The starting design is a 75-residue minibinder that rests its N-terminal loop and first two helices against a type II toxin-antitoxin system RelE/ParE family toxin from Niveispirillum sp.

Target: MPITWTAEAIGDLQSIRLYIADFNPAAAEGMARRLLDAAEGLVLFPARGERVAGNRRRLSTVPPYSIYYMLEQEQVVILRVLHDRRDISAL

Starting design: MLFSSSFMKTVFKLLEGVEDEEERMKILFLVIALMERGPAGESIIEEYKERFPFSTDEELESSYRKAQEIIEELR

Predicted structure:
């Protein structure tokens, strides 16, 4: 099942990199790669994330960040990538 | 607009060559805007200046050129 990203989710990922890079530039690259790899895992296992509301699911394999996505008939759509404690109200 | 996983991997890998994080954000903004609107959008420059109000014209020109290079490599 192909993985697609909204512009907002791309922005979330870049904002995470910027936040981490302020205190640990090397860790910023590692986190971005881990989040991209986690989302890629949904190609084979699209229902892996827990259901959270409506047709939305949450993948929490890269703490402290969660990947919020929805399953469409033909694709996975990555909606947001948010910090578990800092961004809860942004949903 | 939706962006593929291949797009994401390629763009973020090319951005690894840009060490300044503010510059990376400017380049990524421009890549997304150019992909959504095409190369002739005056509104892209206006949106850039709203998003990055303290960016110099030199920084904009440099980031715009790098964004175009990234898009060319996605072809």
């Amino acid at each position: 099942m192909p993985i697609t990203w909204t512009a907002e989710a791309i922005g979330d990922l870049q904002s995470i990199r910027l936040y981490i890079a302020d205190f640990n530039p090397a860790a910023a690259e590692g986190m971005a790669r881990r989040l991209l790899d986690a989302a890629e895992g949904l190609v084979l296992f699209p229902a892996r994330g827990e259901r959270v509301a409506g047709n939305r699911r949450r993948l929490s394999t890269v703490p402290p960040y969660s990947i919020y996505y929805m399953l469409e008939q033909e694709q996975v759509v990555i909606l947001r990538v948010l910090h578990d404690r800092r961004d809860i109200s942004a949903l | 607009m939706l962006f593929s996983s291949s797009f994401m991997k390629t763009v973020f890998k090319l951005l690894e060559g840009v060490e300044d994080e503010e510059e990376r954000m400017k380049i990524l903004f421009l890549v997304i805007a150019l992909m959504e609107r095409g190369p002739a959008g005056e509104s892209i420059i206006e949106e850039y200046k709203e998003r990055f109000p303290f960016s110099t014209d030199e920084e904009l020109e440099s980031s715009y050129r790098k964004a175009q290079e990234i898009i060319e490599e996605l072809r």

Binder F3 and S5 form backbone hydrogen bonds with the target strand at W5 and I3. Binder M8, F12, L28 and I32 gather around target I10, while binder E21 and M25 meet the same target helix farther along. All structures and effects on binding here are computational judgments from a model, not measurements.

## Trial 1: F3H/E21F

Problem: Binder F3 touches target A7 and I10; binder E21, in helix 2, forms a salt bridge with target R17. True or false: F3H/E21F changes predicted binding very little.

Solution: False; it deteriorates greatly, and the starting design stays. The variant cannot be placed reliably, and neither change can be blamed alone.

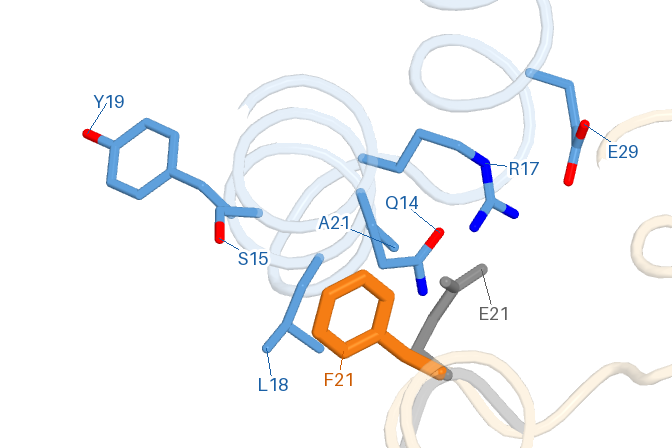
E21F overlaid on the earlier pose, with the old side chain gray, the new orange and target residues, including R17 and L18, blue. Dashes in these pictures mark polar contacts in a single prediction; a bond that most other predictions lack is treated as absent in the text.

## Trial 2: E22H

Problem: Binder E22, in helix 2, has no steady target contact. How does E22H rate for predicted binding?

Solution: Neutral, most likely, and it is not kept. H22 reaches target L18 while binder F12 loses target R17, perhaps an even trade.

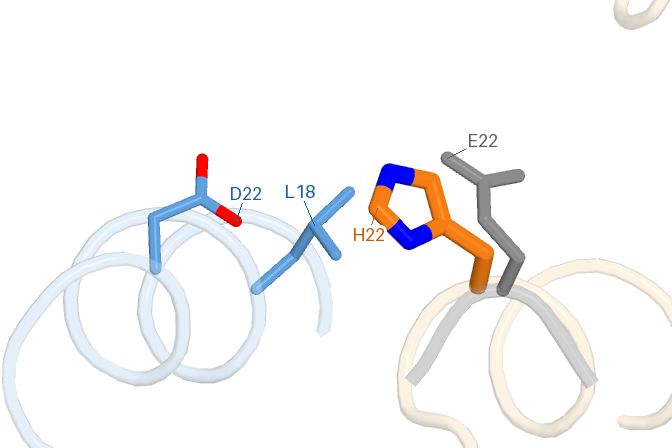
E22H beside target L18 and D22.

## Trial 3: E21L

Problem: Besides pairing with target R17, binder E21 touches target L18 and A21. Hypothetically, would E21L make binding worse or better?

Solution: Worse, by prediction, so it is dropped. No dependable pose emerges, but leucine may lack a charge that suits target R17.

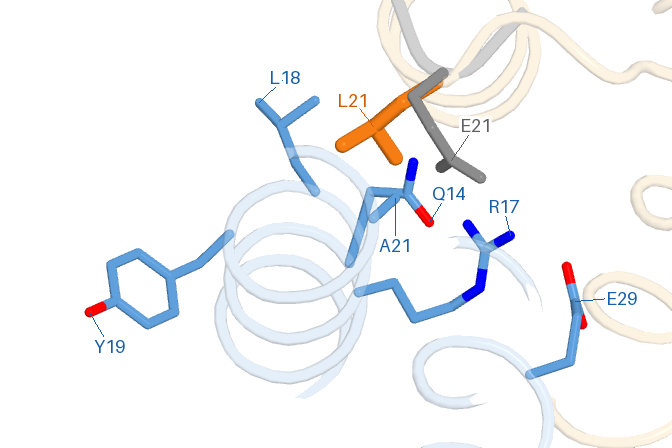
E21L overlaid on the earlier pose, near target R17, L18 and A21.

## Trial 4: S4F

Problem: Binder S4, in the loop, only grazes target I3 and W5. Is the S4F variant a stronger or weaker binder than the running best?

Solution: Much weaker, as modelled, and it is discarded. Its placement is uncertain; possibly the bulky ring disturbs the neighboring backbone pairing.

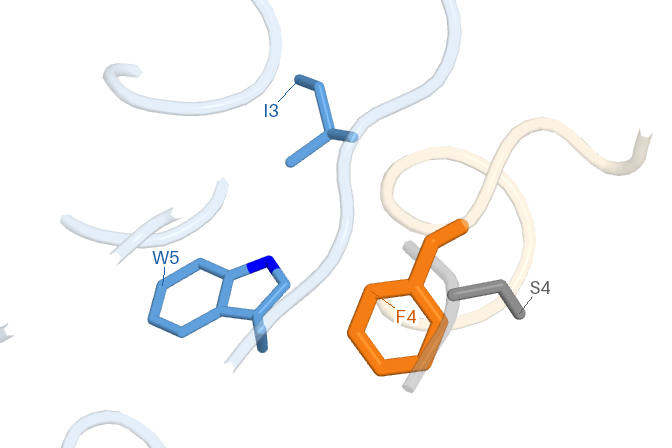
S4F beside target I3 and W5.

## Trial 5: M25S

Problem: Binder M25, in helix 2, lies against target Q14 and L18. True or false: M25S changes predicted binding very little.

Solution: False; it improves, giving a new running best. Binder S25 and E21 both gain hydrogen bonds to target Q14. A small polar side chain probably suits that amide better than methionine does.

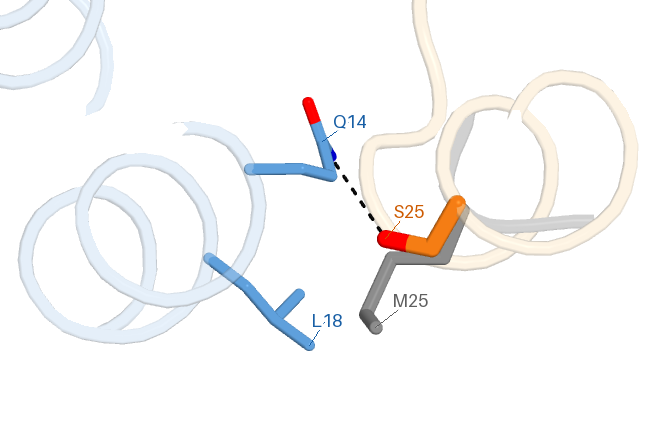
M25S beside target Q14 and L18.

## Trial 6: M8V

Problem: Binder M8, in helix 1, contacts target W5 and I10. How does M8V rate for predicted binding?

Solution: Highly beneficial, most likely, and it is carried forward. V8 keeps both contacts and adds target L36, while binder F12 gains target I10 and Q14. Compact valine may let the helix settle more snugly on this hydrophobic patch.

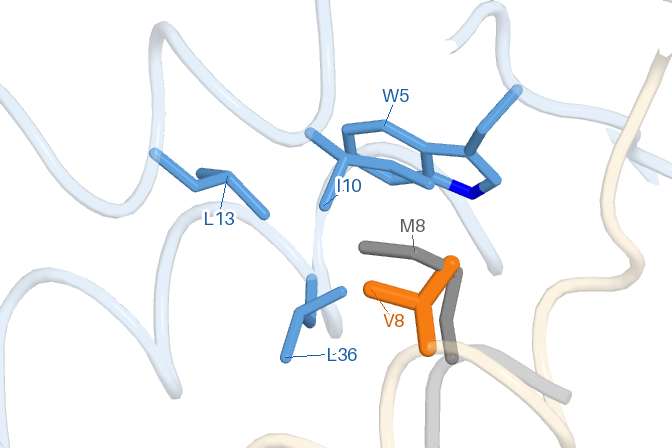
M8V among target W5, I10, L13 and L36.

## Trial 7: V8Y/F12L

Problem: Binder V8 touches target W5, I10 and L36; binder F12, a turn along, touches target I10, L13, Q14 and R17. Would V8Y/F12L make binding worse or better?

Solution: Worse, by prediction, so neither is kept. Y8 hydrogen-bonds to target Q14 but leaves W5, L12 only brushes Q14, and binder S5 loses its backbone pairing. Redistributing bulk may unseat the helix, though neither change is isolated.

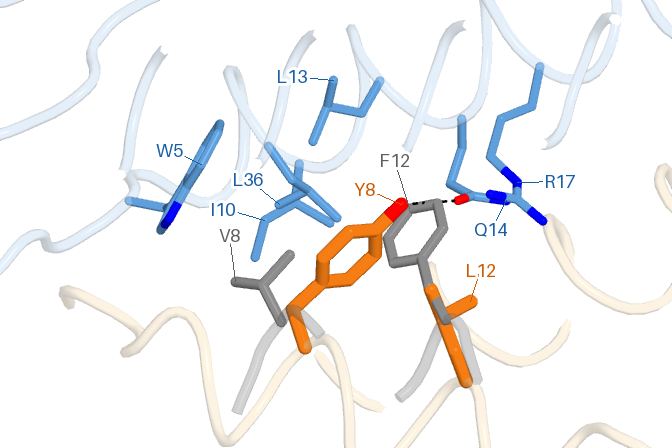
V8Y/F12L near target W5, I10, Q14 and L36.

## Trial 8: S5T

Problem: Binder S5, starting helix 1, hydrogen-bonds to target I3, W5 and E40. Is the S5T variant stronger or weaker than the running best?

Solution: Neither; predicted binding is about on par, and serine stays. T5 retains only the bond to W5 but rests against E40, which may compensate.

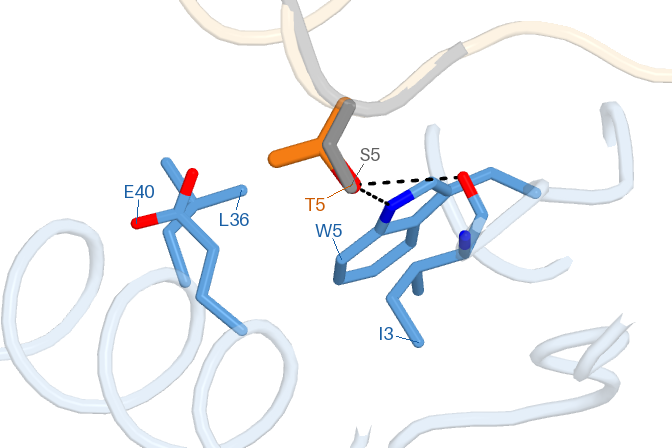
S5T beside target I3, W5 and E40.

## Trial 9: E21R

Problem: Binder E21 now bonds with target Q14 and R17, though it lies near like-charged target E29. True or false: E21R changes predicted binding very little.

Solution: False; it deteriorates, and glutamate stays. R21 forms a salt bridge with target D22 but gives up Q14 and R17. Together with E21L, this suggests that negative charge suits the position.

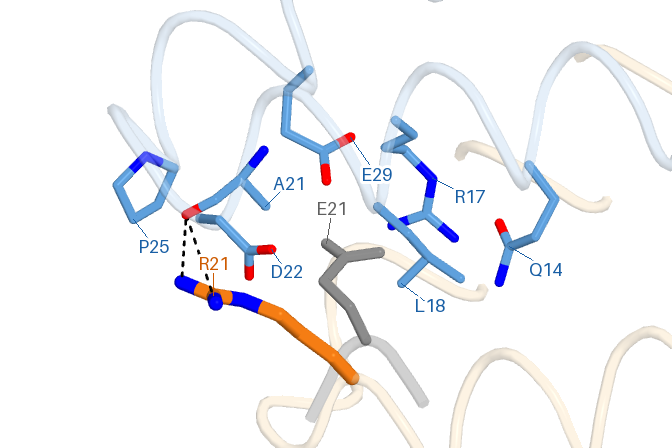
E21R near target Q14, R17, L18 and D22.

## Trial 10: F3Q/S4T

Problem: Binder F3 covers target A7 and I10, and binder S4 skims target I3 and W5. How does F3Q/S4T rate for predicted binding?

Solution: Very harmful, most likely, and both are dropped. Q3 keeps the backbone bond and I10 but loses A7, T4 remains peripheral, and binder F12 leaves I10. Either the missing ring or the branched threonine could be responsible.

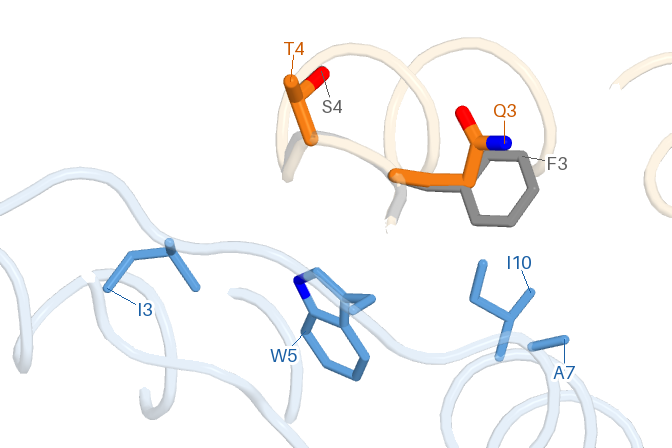
F3Q/S4T beside target I3, W5, A7 and I10.

## Trial 11: R24Q

Problem: Binder R24, in helix 2, pairs with target E29 but lies against like-charged target R17. Hypothetically, would R24Q make binding worse or better?

Solution: Neither, as computed, so it is not adopted. Q24 hydrogen-bonds to R17, while binder E21 loses its bonds to target Q14 and R17. Reduced repulsion may offset the losses.

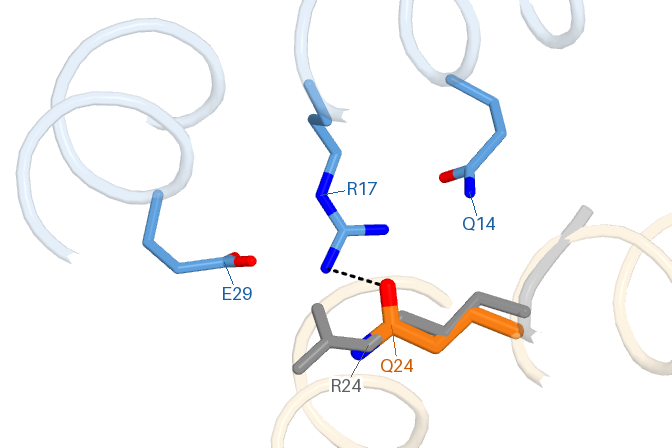
R24Q near target Q14, R17 and E29.

## Trial 12: K9R/E22H

Problem: Binder K9, in helix 1, touches target L36; binder E22 scarcely reaches target L18. Is the K9R/E22H variant stronger or weaker than the running best?

Solution: Stronger, by prediction, and both changes are carried forward. R9 forms salt bridges with target D37 and E40, and H22 rests on L18. E22H alone was neutral in an earlier design, which hints that arginine's reach to the acidic pair matters more.

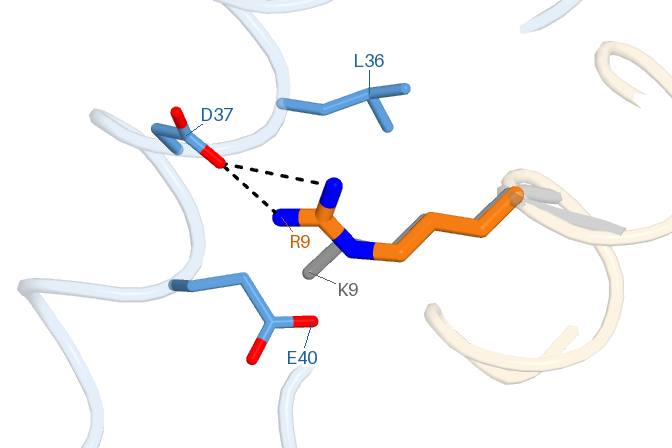
K9R beside target L36, D37 and E40.

## Trial 13: S5A/I32L

Problem: Binder S5 bonds with target I3, W5 and E40; binder I32, in helix 2, touches target I10. True or false: S5A/I32L changes predicted binding very little.

Solution: True, and the running best stands. A5 keeps only the backbone pairing, while L32 touches target A7 and I10. The serine hydroxyl may be dispensable, or leucine may compensate.

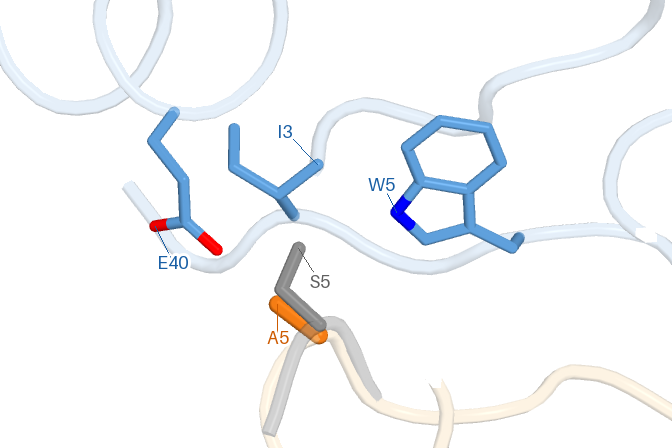
S5A beside target I3, W5 and E40.

## Trial 14: S5A/R65K

Problem: Binder S5 has those same bonds, while binder R65, in helix 4, makes no lasting target contact. How does S5A/R65K rate for predicted binding?

Solution: Neutral, most likely, and neither is kept. A5 preserves the backbone pairing and touches target I3 and E40; K65 stays uninvolved. Again the hydroxyl seems to add little.

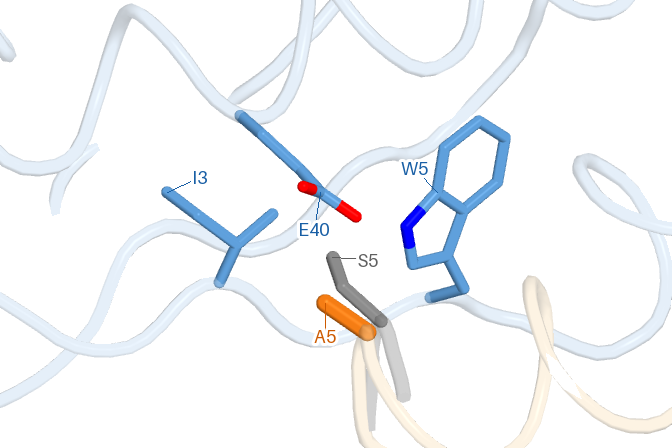
S5A with target I3, W5 and E40.

## Trial 15: L28F

Problem: Binder L28, in helix 2, sits against target I10 and Q14. Would L28F make binding worse or better?

Solution: Far worse, as modelled, so leucine stays. F28 touches the same residues, but binder F12 shifts from them toward target A32 and L36. The larger ring probably crowds its neighbor.

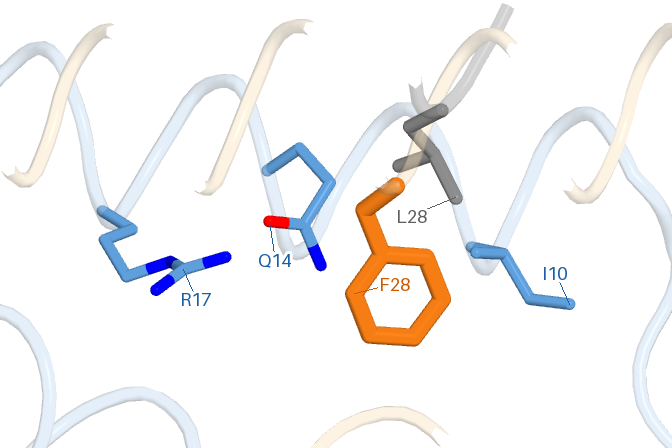
L28F beside target I10, Q14 and R17.

## Trial 16: L28H

Problem: With binder L28 still against target I10 and Q14, is the L28H variant stronger or weaker than the running best?

Solution: Much weaker, by prediction, and it is discarded. H28 keeps both contacts and hydrogen-bonds to Q14, but binder E21 loses its bonds there and binder F12 leaves I10. Both rings tried seem to fit less well than leucine.

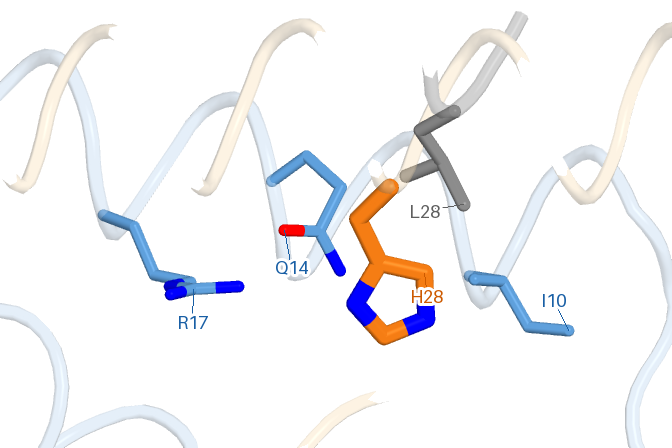
L28H beside target I10, Q14 and R17.

## The resulting design

The overall best carries M8V/K9R/E22H/M25S. It is predicted to bind far better than the start, with a confidently modelled interface.

Final design: MLFSSSFVRTVFKLLEGVEDEHERSKILFLVIALMERGPAGESIIEEYKERFPFSTDEELESSYRKAQEIIEELR

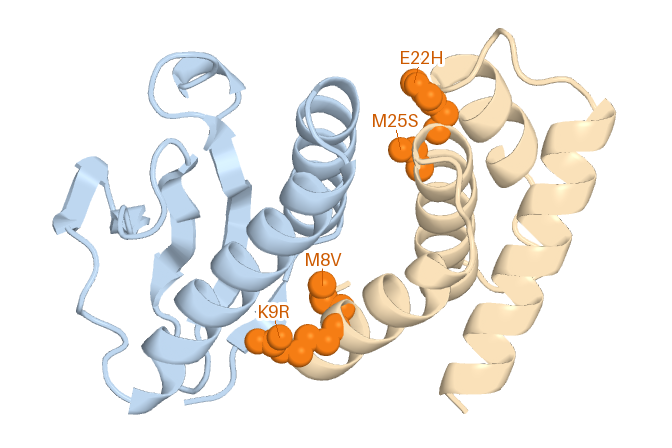
The final complex, with the target pale blue, the binder pale orange and the changed side chains as orange spheres.

The predictions favor a closely fitted hydrophobic cluster around target I10: compact valine at binder position 8, leucine at 28, and probably phenylalanine at 3 and 12, though those were replaced only in paired changes. They also favor backbone pairing with the target strand, with serine, threonine or alanine tolerated at binder position 5.

Around that core, they favor a small polar residue at binder position 25 for target Q14, glutamate at 21 near target R17, and arginine at 9 facing target D37 and E40, accompanied by histidine at 22. They disfavor rings at binder position 28, a bulky residue at 4, and hydrophobic or positive replacements at 21, even where the replacement gains a bond of its own.